The target is a SET domain-containing protein from Nevskia.

Target sequence: MFLIPTYVAASGIHGLGVYTPVAIAAGTVVWELNPAIDWELSPDELEAMPEPFRSRIRAYSYLNVDGVYMLCGDNGKFMNHAATPNCFEDDIRTIAAVDIPANSELTCDYRAFEHAPWVHGLASG

Starting minibinder, 73 residues: LYPKKGKKTKKEILRAIEFLEFTFGLVKSFYGKIDLTTKSKKILPPVTEKQLKEMKKWVEEQKKELRKELKKQ

Backbone model:
Amino acid sequence: MFLIPTYVAASGIHGLGVYTPVAIAAGTVVWELNPAIDWELSPDELEAMPEPFRSRIRAYSYLNVDGVYMLCGDNGKFMNHAATPNCFEDDIRTIAAVDIPANSELTCDYRAFEHAPWVHGLASG
Amino acid sequence: LYPKKGKKTKKEILRAIEFLEFTFGLVKSFYGKIDLTTKSKKILPPVTEKQLKEMKKWVEEQKKELRKELKKQ
Repeated sequence: MFLIPTYVAASGIHGLGVYTPVAIAAGTVVWELNPAIDWELSPDELEAMPEPFRSRIRAYSYLNVDGVYMLCGDNGKFMNHAATPNCFEDDIRTIAAVDIPANSELTCDYRAFEHAPWVHGLASG
Repeated sequence: LYPKKGKKTKKEILRAIEFLEFTFGLVKSFYGKIDLTTKSKKILPPVTEKQLKEMKKWVEEQKKELRKELKKQ
């Protein structure tokens, strides 16, 4: 769950992206996993979903270290990857790595939390 | 959390209903739209009207079964 204001708009990186309407100081916790709104599925639970549910859920989920599909209940599912991101992951949190100006796109390194094999194809952003 | 085999608590049943509603909303948002926003950069085709109707029927069937289980609590 985002702990700061966010909005979704077209991205210069890929598709849609997540933006902040306010300036964010380095070290701010911008997102934290929230079991009340975020979703967890086992591979078996996902495979039991019919199409197009299964493909859409997989596409917007990340696969964690325990082999669980994690689907953000908020704008977090639209957050894009960058090779030099302005946010980093620390356990269940996403943290501003630098000062982020207002109306900047928030980005992270998917290699920090995505355990699906396709992530290894992300060389630079 | 969903679909889960075995006996569910009341809280788990309500949470599964929320998940069905949330995921139907996600699928519906791509009705008639090419999806260019996937994390893996995979392009997904537009959700068709036929798929949307089939998925709505499936969701309502699942919710009906979950509500029956809820009444047993």

Every structure and every effect on binding described here is a computational prediction, not a measurement.

The first mutant is R15L/W58F. R15, in binder helix 1, hydrogen-bonds to the target backbone at P35, A36 and D38 and rests on target W39. W58, in helix 2, covers target M49, P50 and F53. The pair is predicted to destabilize the complex severely. No reliable bound structure emerges, so the new contacts are unknown. Lost hydrogen bonds and a smaller aromatic surface could both contribute. The starting sequence remains the working design.

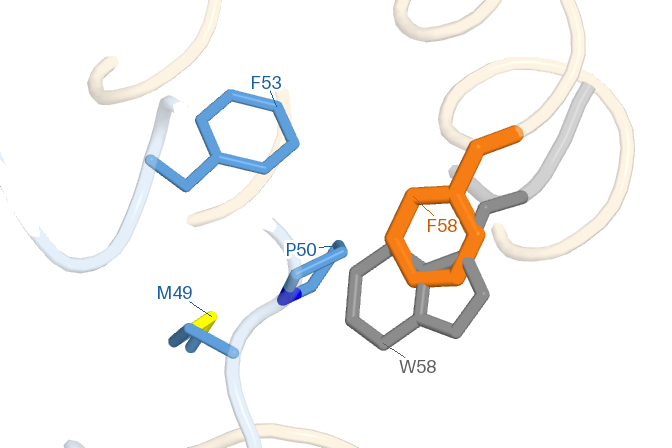
W58F beside target M49, P50 and F53, with the old side chain in gray, the new one in orange and target residues in blue. Throughout, dashed lines are the polar contacts of just the one model drawn; the text counts only contacts that most of the models share.

R15W/T23F changes the same arginine along with T23, a helix 1 residue lying against target F53 and I57. Computed binding goes down sharply. W15 touches target I37 and W39 but makes none of the backbone hydrogen bonds, while F23 extends to target R56 and Y60. The added nonpolar contact apparently cannot replace the polar anchor, or the rings may be too bulky.

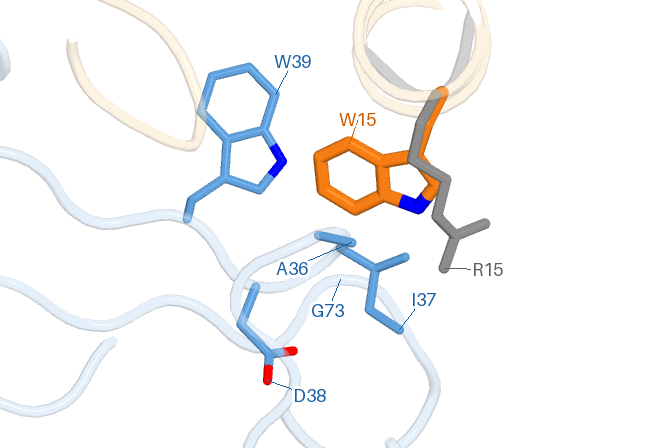
R15W near target A36, I37, D38 and W39, with the old binder laid onto the new pose.

T37S/K39R alters the loop between the binder's helices. T37 touches target G15 and L16 and hydrogen-bonds to Y60. K39 pairs backbone to backbone with target A59 and lies against K77, Y110 and W118. This mutant is predicted to bind better and becomes the working design. S37 trades the hydrogen bond to target Y60 for one to the L16 backbone. R39 keeps the pairing and adds bonds to the target backbone at Y60 and G76. Both may help fasten the loop to the target's main chain.

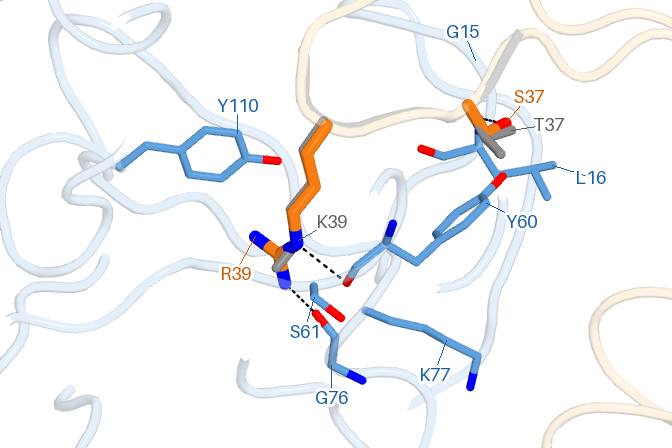
T37S and K39R among target G15, L16, Y60, G76, K77 and Y110.

In Y2F/T38G, the N-terminal Y2 only grazes target E45, and loop residue T38 leans on target A59. Computed binding is essentially unchanged, and the working design stays. F2 remains peripheral, and G38 merely brushes target H14, A59 and Y60. Neither the tyrosine hydroxyl nor the threonine side chain seems to contribute much.

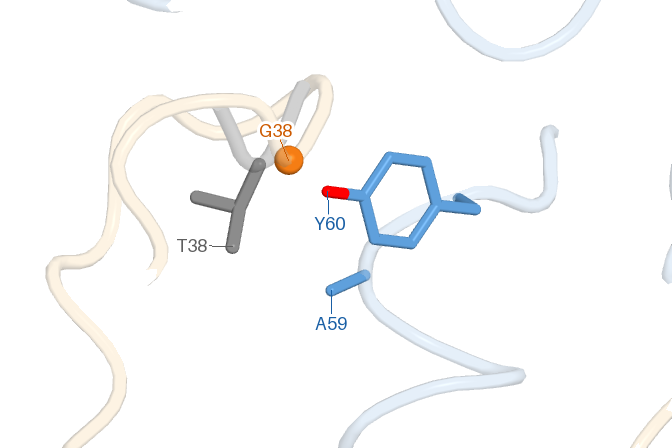
T38G next to target A59 and Y60.

F22W/R39S replaces a helix 1 ring seated on target W39, L71 and G73, together with the loop arginine that bonds to target Y60 and G76. The mutant is predicted to bind much worse. W22 keeps its partners and adds target K77. S39 bonds to the target A59 backbone and touches Y110, but loses Y60, G76 and W118. Serine is probably too short for this site, though the larger ring may also carry a cost.

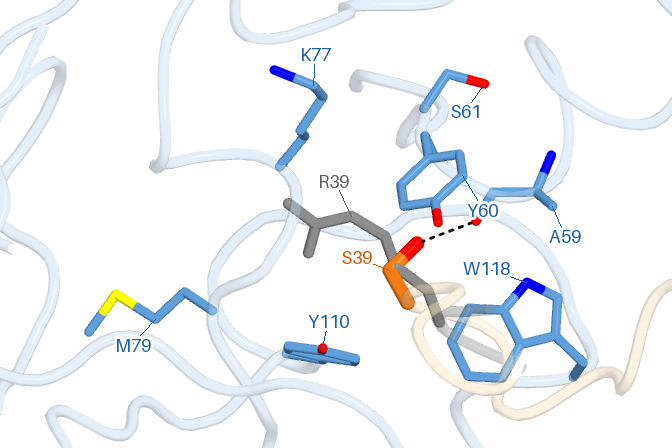
R39S with target A59, Y60, Y110 and W118.

S37L/L44Q changes two loop residues: S37, bonded to the target L16 backbone, and L44, which lies along target R56. A large destabilization of the complex is predicted. L37 touches target G15, L16, Y60 and F78, and Q44 stays on target R56. Leucine has no hydroxyl to continue the serine's hydrogen bond, a plausible cause that cannot be separated here from L44Q.

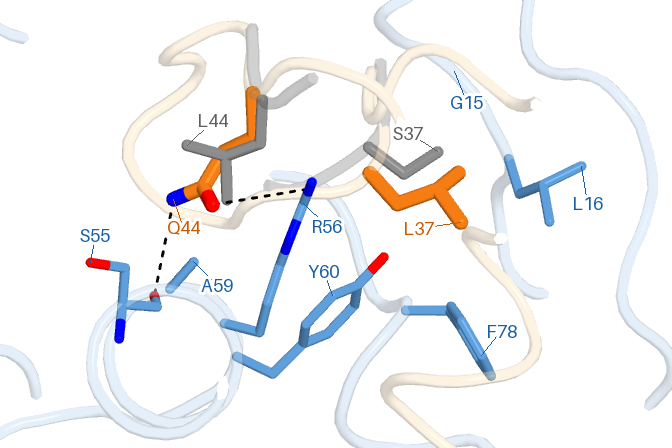
S37L and L44Q amid target G15, L16, R56, Y60 and F78.

F30Y/S37W pairs another replacement of that serine with one at F30, which sits in helix 1 against target R56 and Y60. Computed binding goes down. Y30 hydrogen-bonds to target Y60 but leaves R56, and W37 contacts only target H14. Binder R39 also loses its bonds to target A59 and Y60, suggesting that the indole does not fit the serine's site and displaces the loop.

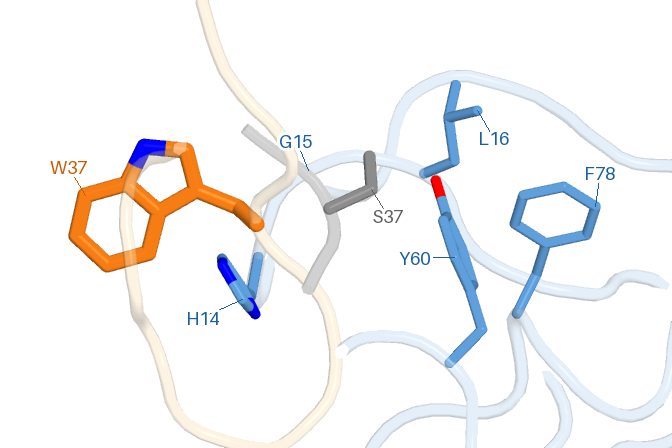
S37W near target H14, G15, L16 and Y60.

R15L/F30Y combines substitutions at the arginine that grips the target P35, A36 and D38 backbone and at the ring against target R56 and Y60. It is predicted to bind worse. L15 retains only target W39, whereas Y30 keeps its partners and adds a hydrogen bond to target Y60. The missing arginine bonds are therefore the likelier explanation.

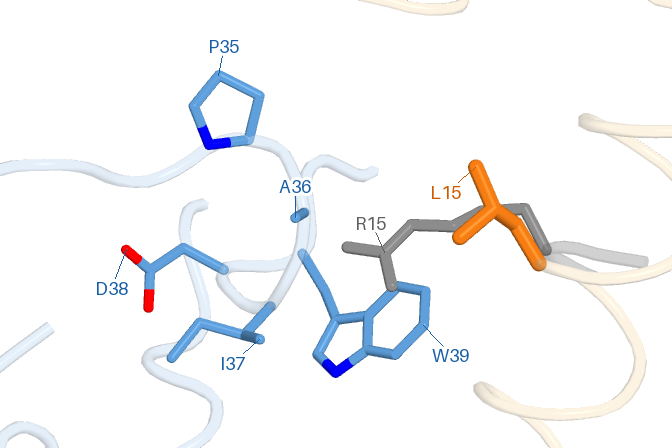
R15L alongside target P35, A36, D38 and W39.

L26Y/V27Q changes neighbors in helix 1. L26 touches target K77, and V27 nestles against target P52, F53 and R56. Computed binding falls steeply, and the binder can no longer be placed with confidence, so there are no new contacts to explain the result. A polar amide may suit the P52 and F53 surface poorly, or the tyrosine may crowd the helix.

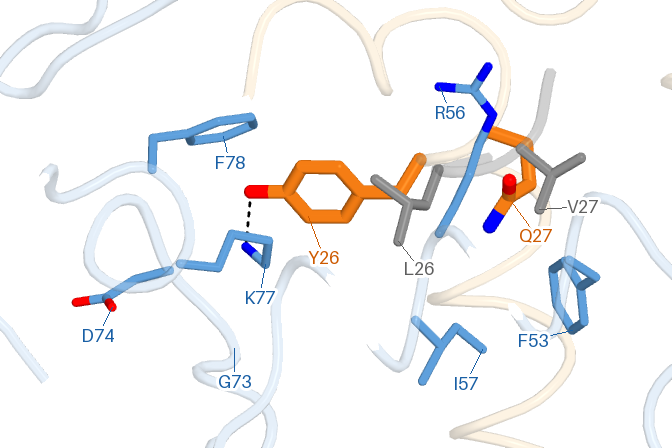
L26Y and V27Q with target F53, R56, I57, K77 and F78.

In L36E/R39K, loop residue L36 bonds through its backbone to target H14, and R39 reaches the target backbone at Y60 and G76. The predicted stability of the complex hardly moves, and the mutant is not carried forward. E36 keeps the backbone bond, which needs no particular side chain. K39 loses the arginine's extra bonds but still pairs with target A59 and lies on Y60, Y110 and W118. This hints that T37S mattered more in the earlier gain, unless E36 is offsetting a loss.

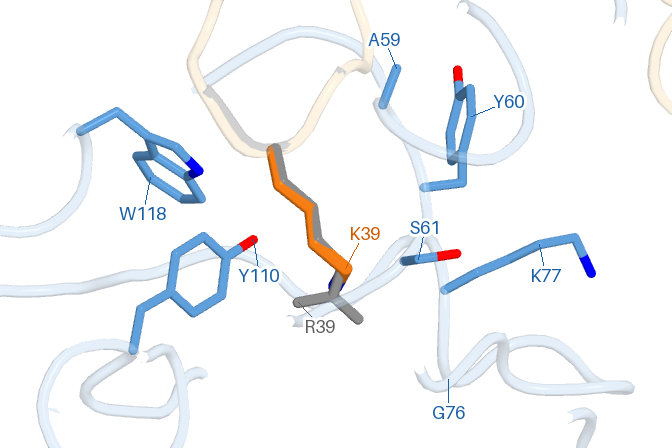
R39K among target A59, Y60, G76, Y110 and W118.

S37L/V47H replaces the serine bonded to target L16 and a loop valine that scarcely reaches target R56. The substitutions are predicted to destabilize the complex greatly, and no trustworthy pose results. Leucine at binder position 37 has now accompanied a large loss with different partners, which makes it the main suspect.

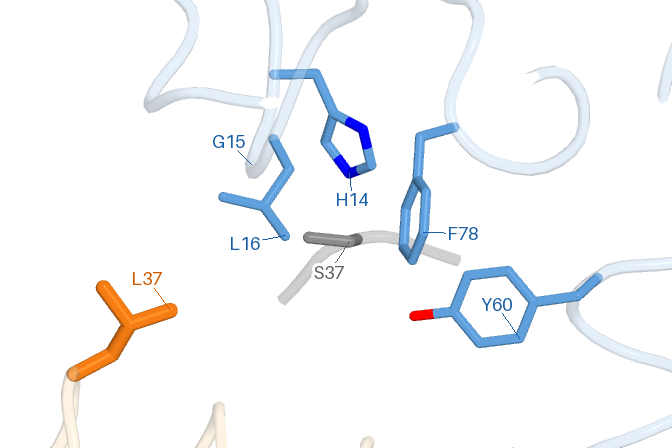
S37L near target H14, L16, Y60 and F78, with the mutant laid onto the earlier design's pose.

E18F/T38R involves E18, on helix 1 against target W39, and T38, against target A59. This mutant is predicted to bind worse. F18 stays on target W39, while R38 leaves A59 to bond with the target G76 backbone and touch Y110. Binder R39 already uses that site, so adjacent positive charges may compete, although E18F could also be responsible.

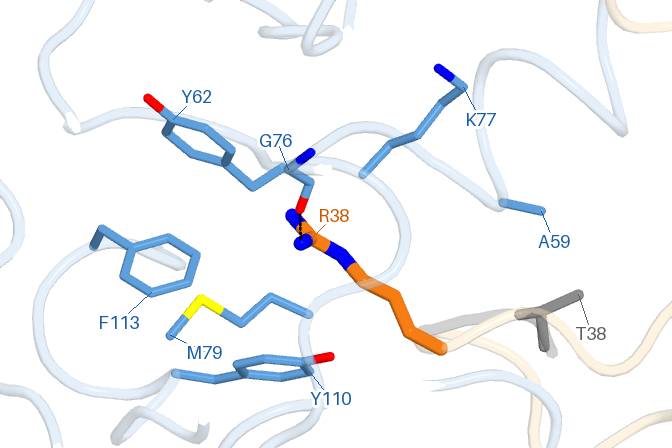
T38R with target A59, G76, K77 and Y110.

K4Q/R15K changes K4, at the fringe of target E45, and the arginine bonded to target P35, A36 and D38. Computed binding holds about level, and the working design is retained. Q4 remains marginal. K15 keeps the bond to the target A36 backbone and the contact with W39. A long, positively charged donor seems sufficient here, something neither leucine nor tryptophan supplies.

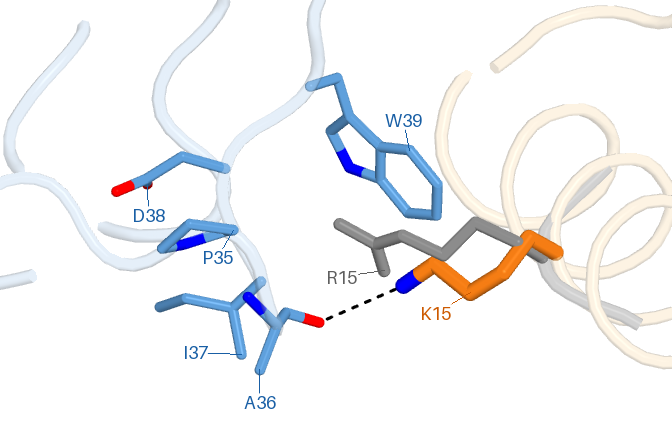
R15K beside target P35, A36, D38 and W39.

T23L/T38S replaces the helix 1 threonine facing target F53 and I57 and the loop threonine on target A59. The pair is predicted to stabilize the complex and joins the working design. L23 touches the same target residues, while S38 makes only glancing contact. Leucine plausibly matches this hydrophobic patch better and also favors a helix more than threonine does, but neither substitution is tested alone.

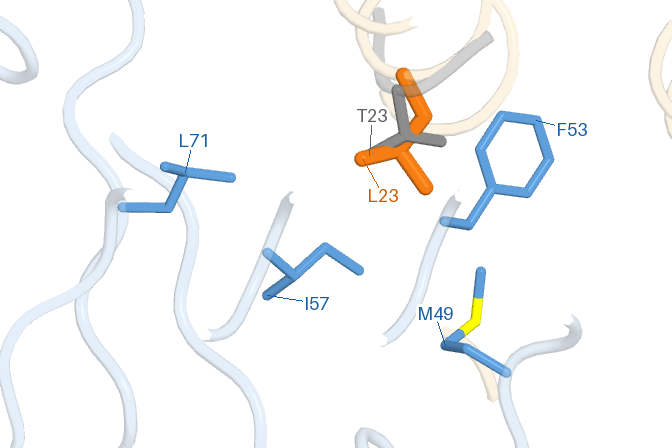
T23L facing target M49, F53, I57 and L71.

Y2W/F22Y exchanges aromatic residues at Y2, now touching target M49, and F22, on target W39, L71 and G73. It is predicted to bind about as well as the working design and is not kept. W2 adds a backbone bond to target E45. Y22 preserves the ring contacts and hydrogen-bonds to target K77 and the C72 backbone. These bonds may only repay the cost of removing water from the polar groups.

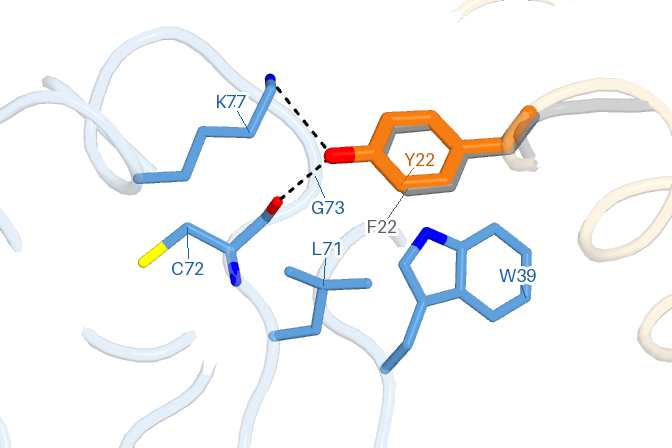
F22Y among target W39, L71, C72, G73 and K77.

L1M/F24Y concerns lightly engaged residues: L1 skims target E40 and E45, and F24, in helix 1, skims target F53. Computed binding drops. M1 has no persistent contact, and Y24 stays marginal. In the binder loop, S37 loses its bond to target L16 and R39 its pairing with target A59. The local contacts do not explain that shift.

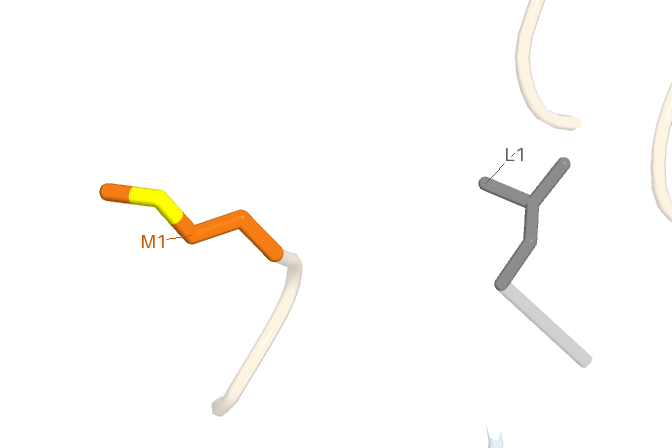
L1M, with the old binder laid onto the new pose and no target residue close enough to draw.

F30Q/S40G replaces the ring on target R56 and Y60 and a loop serine touching target W118. Together they are predicted to destabilize the complex. Q30 hydrogen-bonds to both of the ring's partners, but G40 nearly loses target W118, and binder R39 lets go of target G76 and W118. Lost aromatic packing or a more flexible loop could outweigh the new bonds.

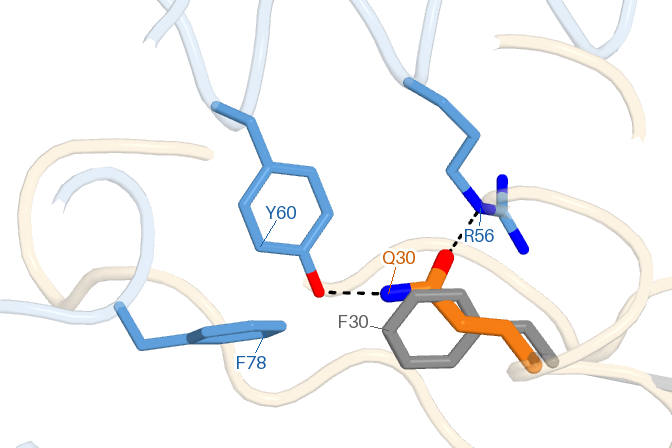
F30Q next to target R56, Y60 and F78.

V27Y/R39L changes the valine against target P52, F53 and R56 and the arginine bonded to target Y60 and G76. The mutant is predicted to bind far worse. Y27 loses target P52. L39 still pairs with target A59 but gives up the side-chain hydrogen bonds and target W118. Since lysine is tolerated without those bonds, lost reach or charge is a likelier cause, perhaps along with excess bulk at binder position 27.

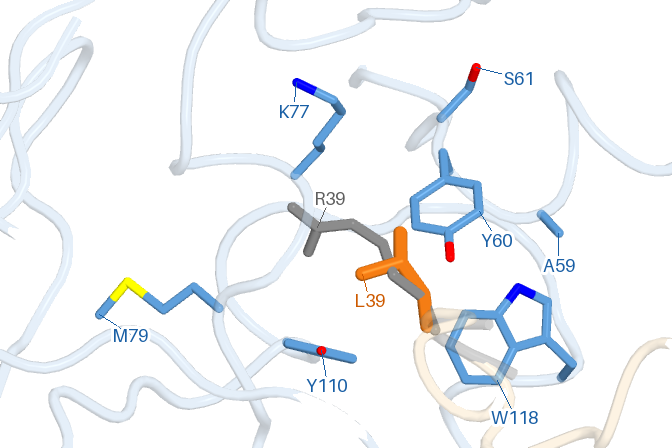
R39L amid target A59, Y60, S61, Y110 and W118.

The best design overall carries T23L/T37S/T38S/K39R and is predicted to bind better than the start, with a confidently modelled interface.

Final sequence: LYPKKGKKTKKEILRAIEFLEFLFGLVKSFYGKIDLSSRSKKILPPVTEKQLKEMKKWVEEQKKELRKELKKQ

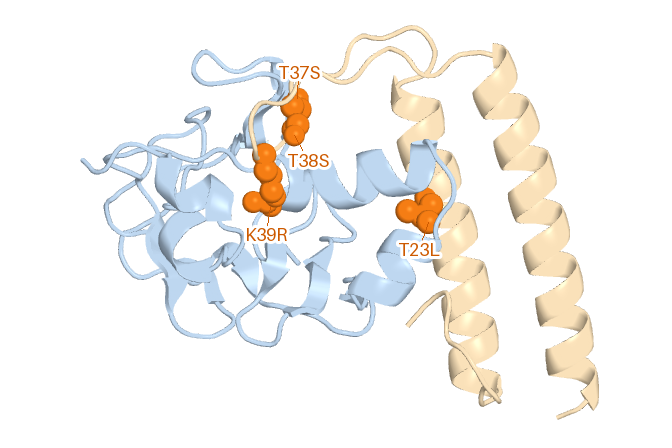
The final complex, with the target in pale blue, the binder in pale orange and side chains that differ from the start as orange spheres.

The predictions favor a binder with a hydrophobic helical face and polar anchors to the target backbone, though paired substitutions make each positional preference an inference. On the binder, F19 and a phenylalanine or tyrosine at 22 cover the area around target W39. Binder L23, V27, M55, W58 and V59 surround target F53, and binder F30 rests on target R56 and Y60, which the unchanged binder D35 also engages through a salt bridge and a hydrogen bond.

For the anchors, the predictions favor arginine or lysine at binder position 15, facing the target backbone near A36, and at 39, reaching target Y110 and W118. Binder position 37 suits a small hydroxyl residue, with serine reaching the target L16 backbone, and 38 is best kept small. They argue against hydrophobic residues at 15, leucine or tryptophan at 37, and shorter uncharged residues at 39. More tentatively, they disfavor enlarging V27, placing an aromatic ring at 23, or making F30 more polar just to gain a hydrogen bond.